Interviewer: The target is the nucleoid-associated protein SAMN05444359_10366 from Bacteroidota, or possibly one domain of it: MFGDMMNQMQEMQEQMQKQLAEQSFSAEAGGGAVTVTCNGARSITNVKIDPEQIDLTDAEGLEDLIVVATNRALEAAAAYEAEQAGSMMNNMLPGGLGGLFGG

The starting design is a nanobody: EVQLVESGGGLVQAGGSLRLSCAASGFTVSSYLMDWYRQAPGKQRVVVASIFINGNTFYSNSVKGRFTISRDNAKNTVYLQMNSLKPEDTAVYYCAAARVGGGVLDADYWGQGTQVTVSS

Structure prediction before any mutation:
Amino acid sequence: MFGDMMNQMQEMQEQMQKQLAEQSFSAEAGGGAVTVTCNGARSITNVKIDPEQIDLTDAEGLEDLIVVATNRALEAAAAYEAEQAGSMMNNMLPGGLGGLFGG
Amino acid sequence: EVQLVESGGGLVQAGGSLRLSCAASGFTVSSYLMDWYRQAPGKQRVVVASIFINGNTFYSNSVKGRFTISRDNAKNTVYLQMNSLKPEDTAVYYCAAARVGGGVLDADYWGQGTQVTVSS
């Protein structure tokens, strides 16, 4: 009984990771000066800098915008992962988390 | 409509403190990525501090250990506590908000700015 549940959970987690990797999330900072793209598995796939919107001689300012845009993109990916994980738990268990913990 | 109103700026001597407020309307600050930017005379606007939806924070190296960003969801307000102020902190400070949602984020919303002047 528990062995079958653990196998099903592992298979669903693997499917979720594949679905997450197929999703793309982009975020900007500095009014569009920096755009960072990641996938739903939280891998960074692109950084775009608009040289017309940023003083490239200010390296610290650019670095700060990259950090902000990166964390914004990763936060969107993390929110998507949490939503998908919640759906997975509901599909696996009668009554969702309440059924598991109340039982 | 979305609106951001900064306040709390002013003239302060070096070593002093100020607390900036950004009162938001038209949206809930806990659902947005909230930033403080500053723009010194003749320079481009740069990010100073950010607070993310999960509560994590970011600070520019020039302000780490001196500035603290926070939010009060009940008042729908974001704060920037600025301690140990230096003349190089003199700037117009802007509050900005970015929507979190699918795909590419929309353009940021900006306040009108509040002047901070730090005298030596």

Numbering runs sequentially along each chain, with no antibody scheme. How does the binder sit?

Designer: Every structure and binding effect here comes from computation rather than measurement. The nanobody lies against the target helix spanning E60 to E75. Its framework V47 and CDR2 F58 cover the area around target D64 and V68, while its F52 rests on N71. Target R72 touches binder L33 and forms salt bridges with binder D35 and D108. Beside the helix, binder Y37 hydrogen-bonds to the backbone of target G30.

Interviewer: The first trial is D35K, in the binder's CDR1. What happens?

Designer: It ranks worse than the start. The aspartate pairs with target R72, and lysine would replace that attraction with repulsion between positive charges. The variant has no reliable pose, so this explanation is an inference.

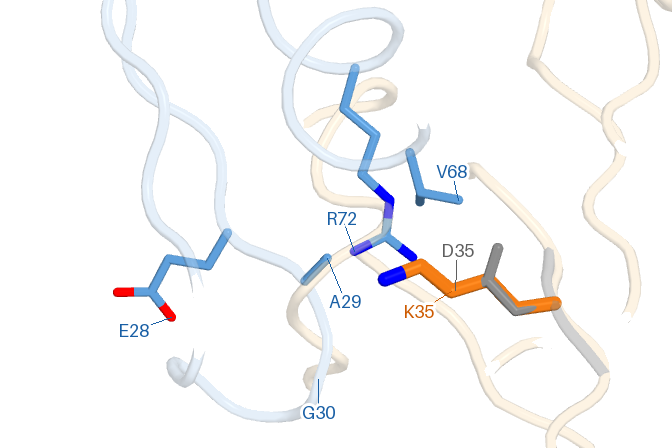
D35K laid onto the earlier pose, with the old side chain gray, the new one orange, and target residues including E28, V68 and R72 blue. In every panel, a dashed line is a polar contact in that particular model; the text goes by what most predictions agree on, which may be fewer bonds.

Interviewer: What about A98L, in CDR3?

Designer: That mutation is predicted to diminish binding. Alanine only grazes target R72, and the leucine variant cannot be placed with confidence. There may be too little room for a larger side chain.

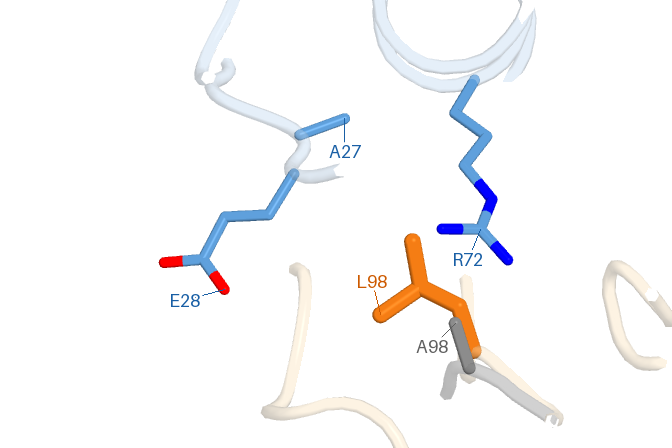
A98L with target A27, E28 and R72.

Interviewer: And F52V, in CDR2?

Designer: It ranks worse. The phenylalanine ring lies against target N71, and the shorter valine probably cannot cover the same surface, though no dependable pose confirms that.

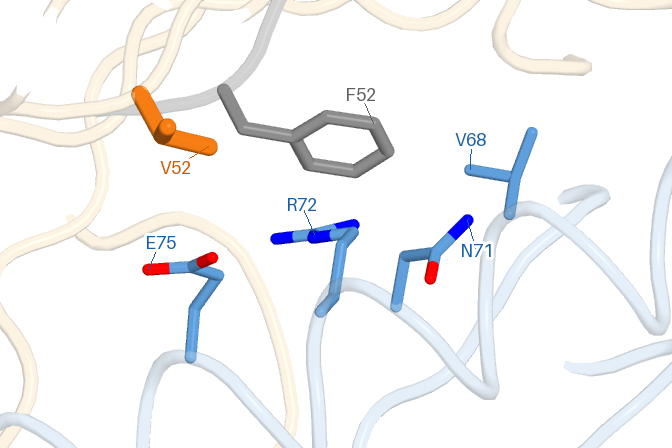
F52V with target V68, N71, R72 and E75.

Interviewer: How does V104Q in CDR3 fare?

Designer: The ranking is about the same, so the start remains the working design. Valine just brushes target S26, and glutamine finds no lasting partner, which suggests this position contributes little.

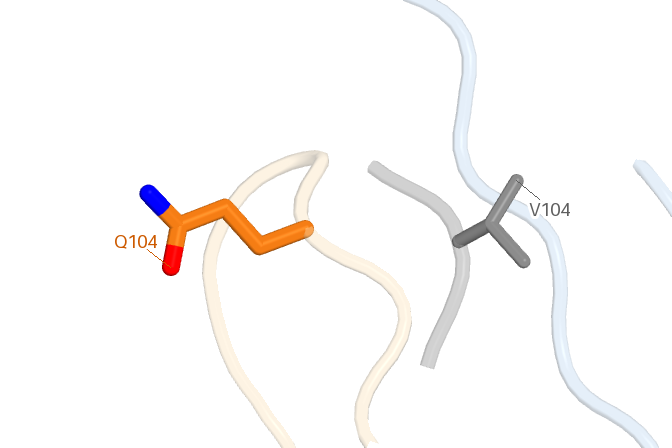
V104Q, with the old binder laid onto the new pose and no target residue near enough to draw.

Interviewer: What does A98W do in that loop?

Designer: It ranks worse than the working design. A bulky ring system replaces the methyl group beside target R72, and the binder's placement becomes uncertain. As with leucine, crowding is a plausible cause.

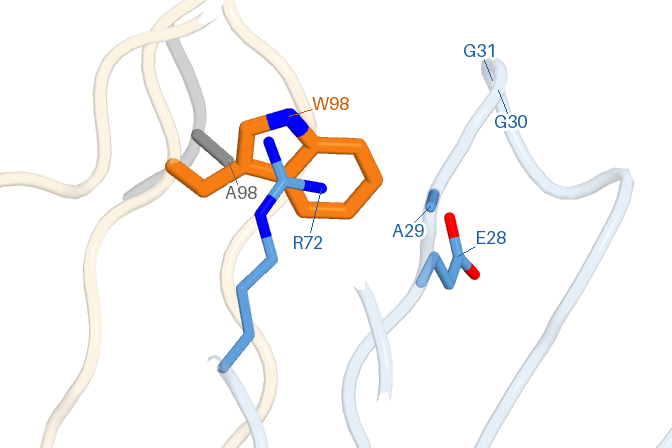
A98W with target E28, A29, G30, G31 and R72.

Interviewer: What comes of S50F, in CDR2?

Designer: Binding is predicted to diminish. Serine lightly touches target V68. Phenylalanine could suit that nonpolar neighbour chemically, but may be too large for the gap. The variant gives no trustworthy pose to check.

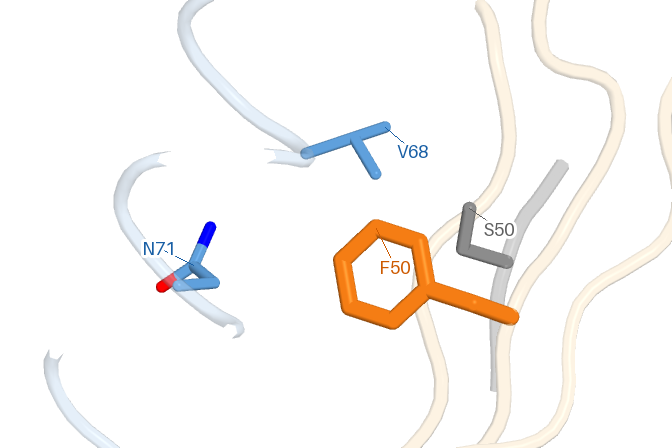
S50F with target V68 and N71.

Interviewer: And F58N, also in CDR2?

Designer: This ranks worse too. The ring spans target D64, V67 and V68, whereas the asparagine variant has no well-defined placement. A small polar amide is probably a poor cover for those valines.

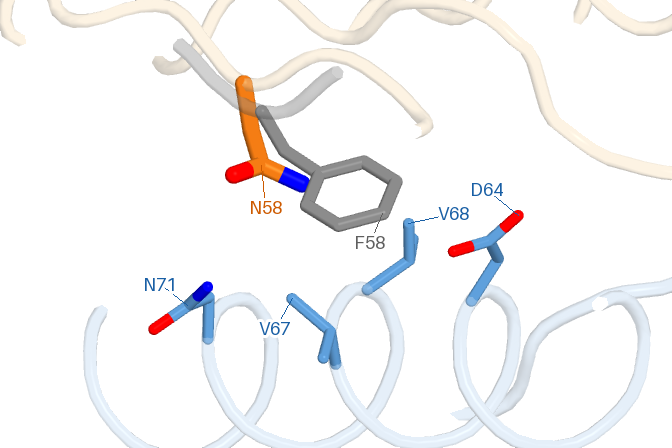
F58N with target D64, V67, V68 and N71.

Interviewer: What happens with L33D, in CDR1?

Designer: It ranks far better and becomes the working design. Leucine simply rests against target R72. Aspartate keeps that contact and adds a salt bridge, so binder D33 and D35 both engage the arginine. That gain seems to outweigh having the negative target E75 nearby.

Other contacts shift as well. Binder A98 settles against R72 and binder W110 against G30, while binder D108 now lies near the like charge of target E28. Binder Y37 loses touch with L65, and binder N54 loses its backbone hydrogen bond to E75.

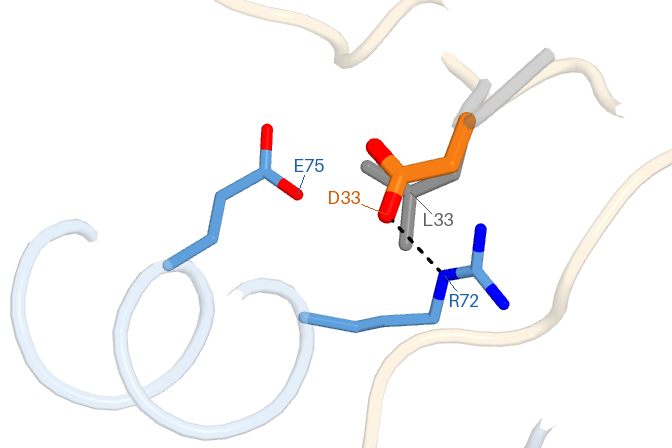
L33D with target R72 and E75.

Interviewer: With D33 carried forward, what does D35I do?

Designer: It is predicted to diminish binding sharply. Isoleucine cannot make the salt bridge to target R72, and no reliable pose emerges. Apparently binder D33 cannot stand in for D35.

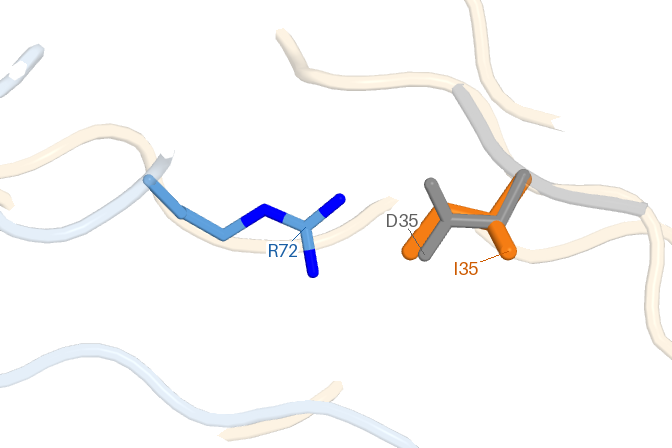
D35I laid onto the earlier pose, with target R72.

Interviewer: How about V100R, in CDR3?

Designer: Predicted binding is essentially unchanged, and valine stays. Either side chain lies against target A76, and arginine gains no salt bridge, so its charge appears to add nothing.

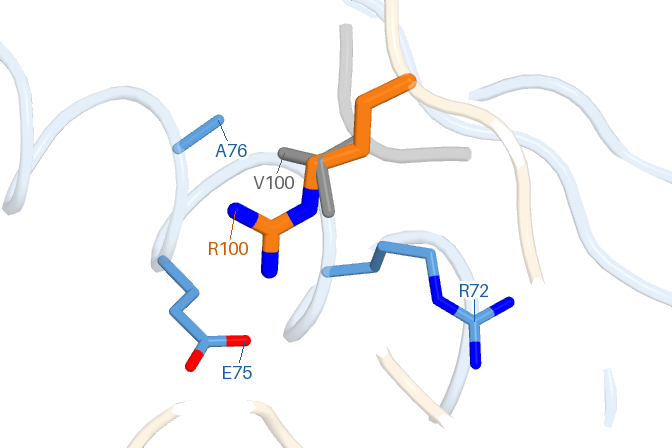
V100R with target R72, E75 and A76.

Interviewer: And D108N, further along CDR3?

Designer: That is predicted to boost binding, and it joins L33D in the working design. The aspartate sits near target E28, negative against negative. Asparagine is similar in size but neutral, and it hydrogen-bonds to E28. Trading repulsion for a hydrogen bond likely explains the gain, although binder V100 also picks up contact with target A27.

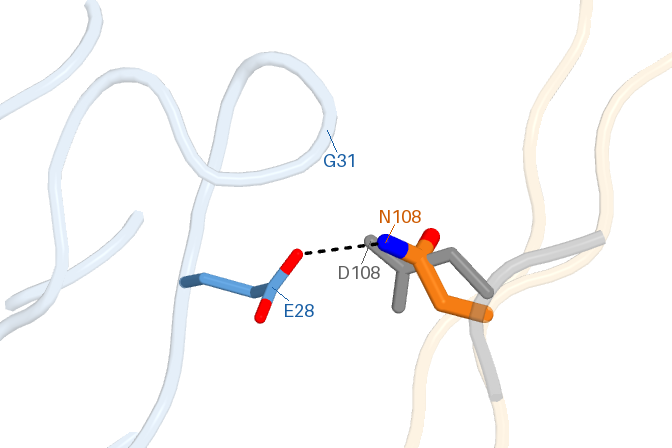
D108N with target E28 and G31.

Interviewer: What follows from N54Q, in CDR2?

Designer: It ranks about level with the working design and is not kept. Both amides only skim target E75. Elsewhere, binder Q44 loses its hydrogen bond to the target's E52 backbone and its contact with Q53, at no evident cost.

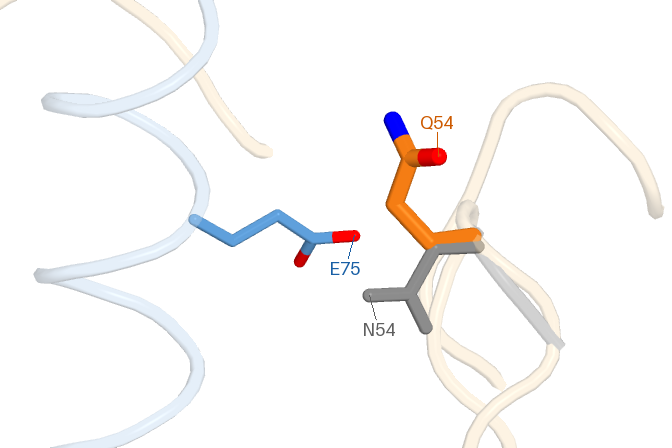
N54Q with target E75.

Interviewer: Back in CDR1, how does D33Y fare?

Designer: It ranks far worse. Tyrosine lies against target R72 and E75, hydrogen-bonding to the R72 backbone and to E75, but the aspartate's salt bridge is gone. Binder Y37 and S50 gain contact with the helix, V46 loses it, and Q44 changes hydrogen-bond partners. The new contacts apparently do not make up for the lost charge pairing.

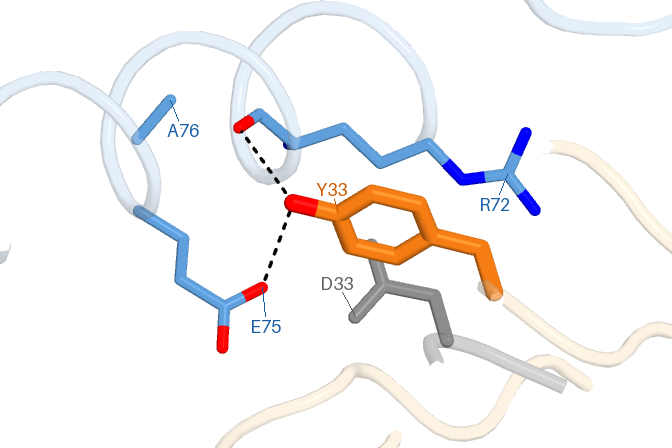
D33Y with target R72, E75 and A76.

Interviewer: And D33K?

Designer: Predicted binding diminishes greatly. Lysine removes the salt bridge and would put a positive charge beside target R72. In principle it could pair with target E75, but no dependable pose supports that.

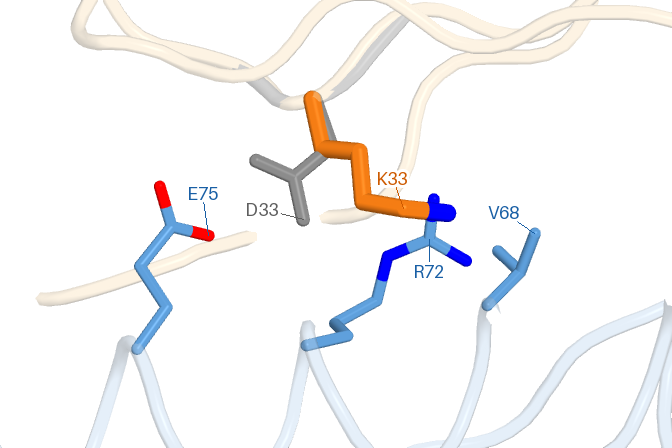
D33K laid onto the earlier pose, with target V68, R72 and E75.

Interviewer: What about F52L, in CDR2?

Designer: It ranks worse. In the working design, the ring sits against target V68, N71 and R72. Leucine makes only glancing contact with N71 and E75, and binder V46 loses touch with target G61. Taken with the valine trial, this suggests that the ring's breadth matters, beyond being nonpolar.

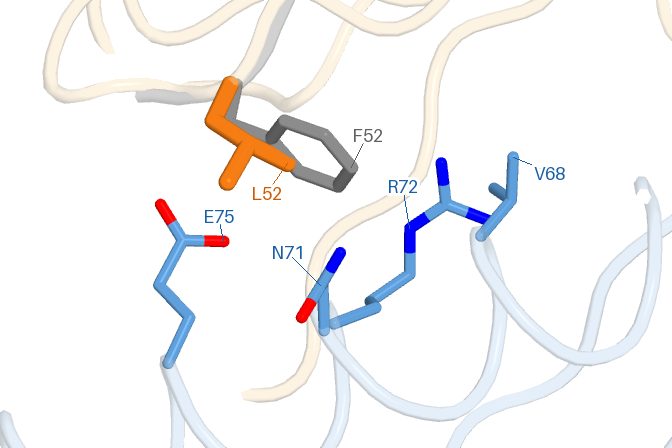
F52L with target V68, N71, R72 and E75.

Interviewer: What does D35Y do in CDR1?

Designer: The variant ranks far worse. It gives up the salt bridge to target R72 and cannot be placed reliably. Positive, aliphatic and aromatic replacements all rank worse here, which points to the missing negative charge as the shared cause.

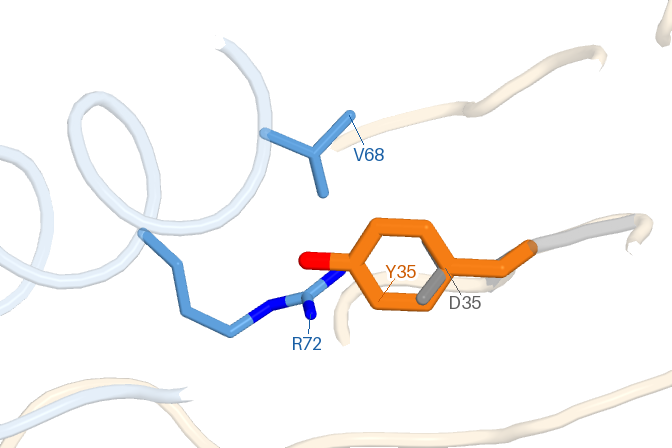
D35Y laid onto the earlier pose, with target V68 and R72.

Interviewer: Which design ranks best overall?

Designer: The one carrying L33D and D108N. It ranks far better than the start, and its interface is predicted with confidence. Its sequence is: EVQLVESGGGLVQAGGSLRLSCAASGFTVSSYDMDWYRQAPGKQRVVVASIFINGNTFYSNSVKGRFTISRDNAKNTVYLQMNSLKPEDTAVYYCAAARVGGGVLDANYWGQGTQVTVSS

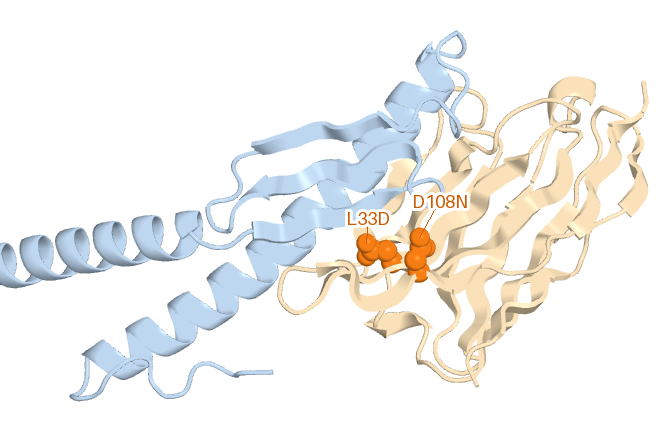
The whole final complex, with the target pale blue, the binder pale orange, and the side chains from L33D and D108N as orange spheres.

Interviewer: So what does this target want from a binder?

Designer: The predictions favor negative charge around target R72, supplied by aspartates at binder positions 33 and 35. Lysine or a bulky uncharged residue ranks worse at either. That preference is local: at binder 108, beside target E28, a neutral hydrogen-bonding amide is favored over an acid.

Along the helix, they favor keeping the aromatic rings of binder F52 and F58 over target V67, V68 and N71. The binder's framework also contributes contacts through Y37, Q44, V47, S60 and W110, though no trial tests those positions.

Small side chains are favored at binder 50 and 98, where added bulk is predicted to diminish binding. Positions 54, 100 and 104 each tolerate the one mutation tried, without a predicted gain.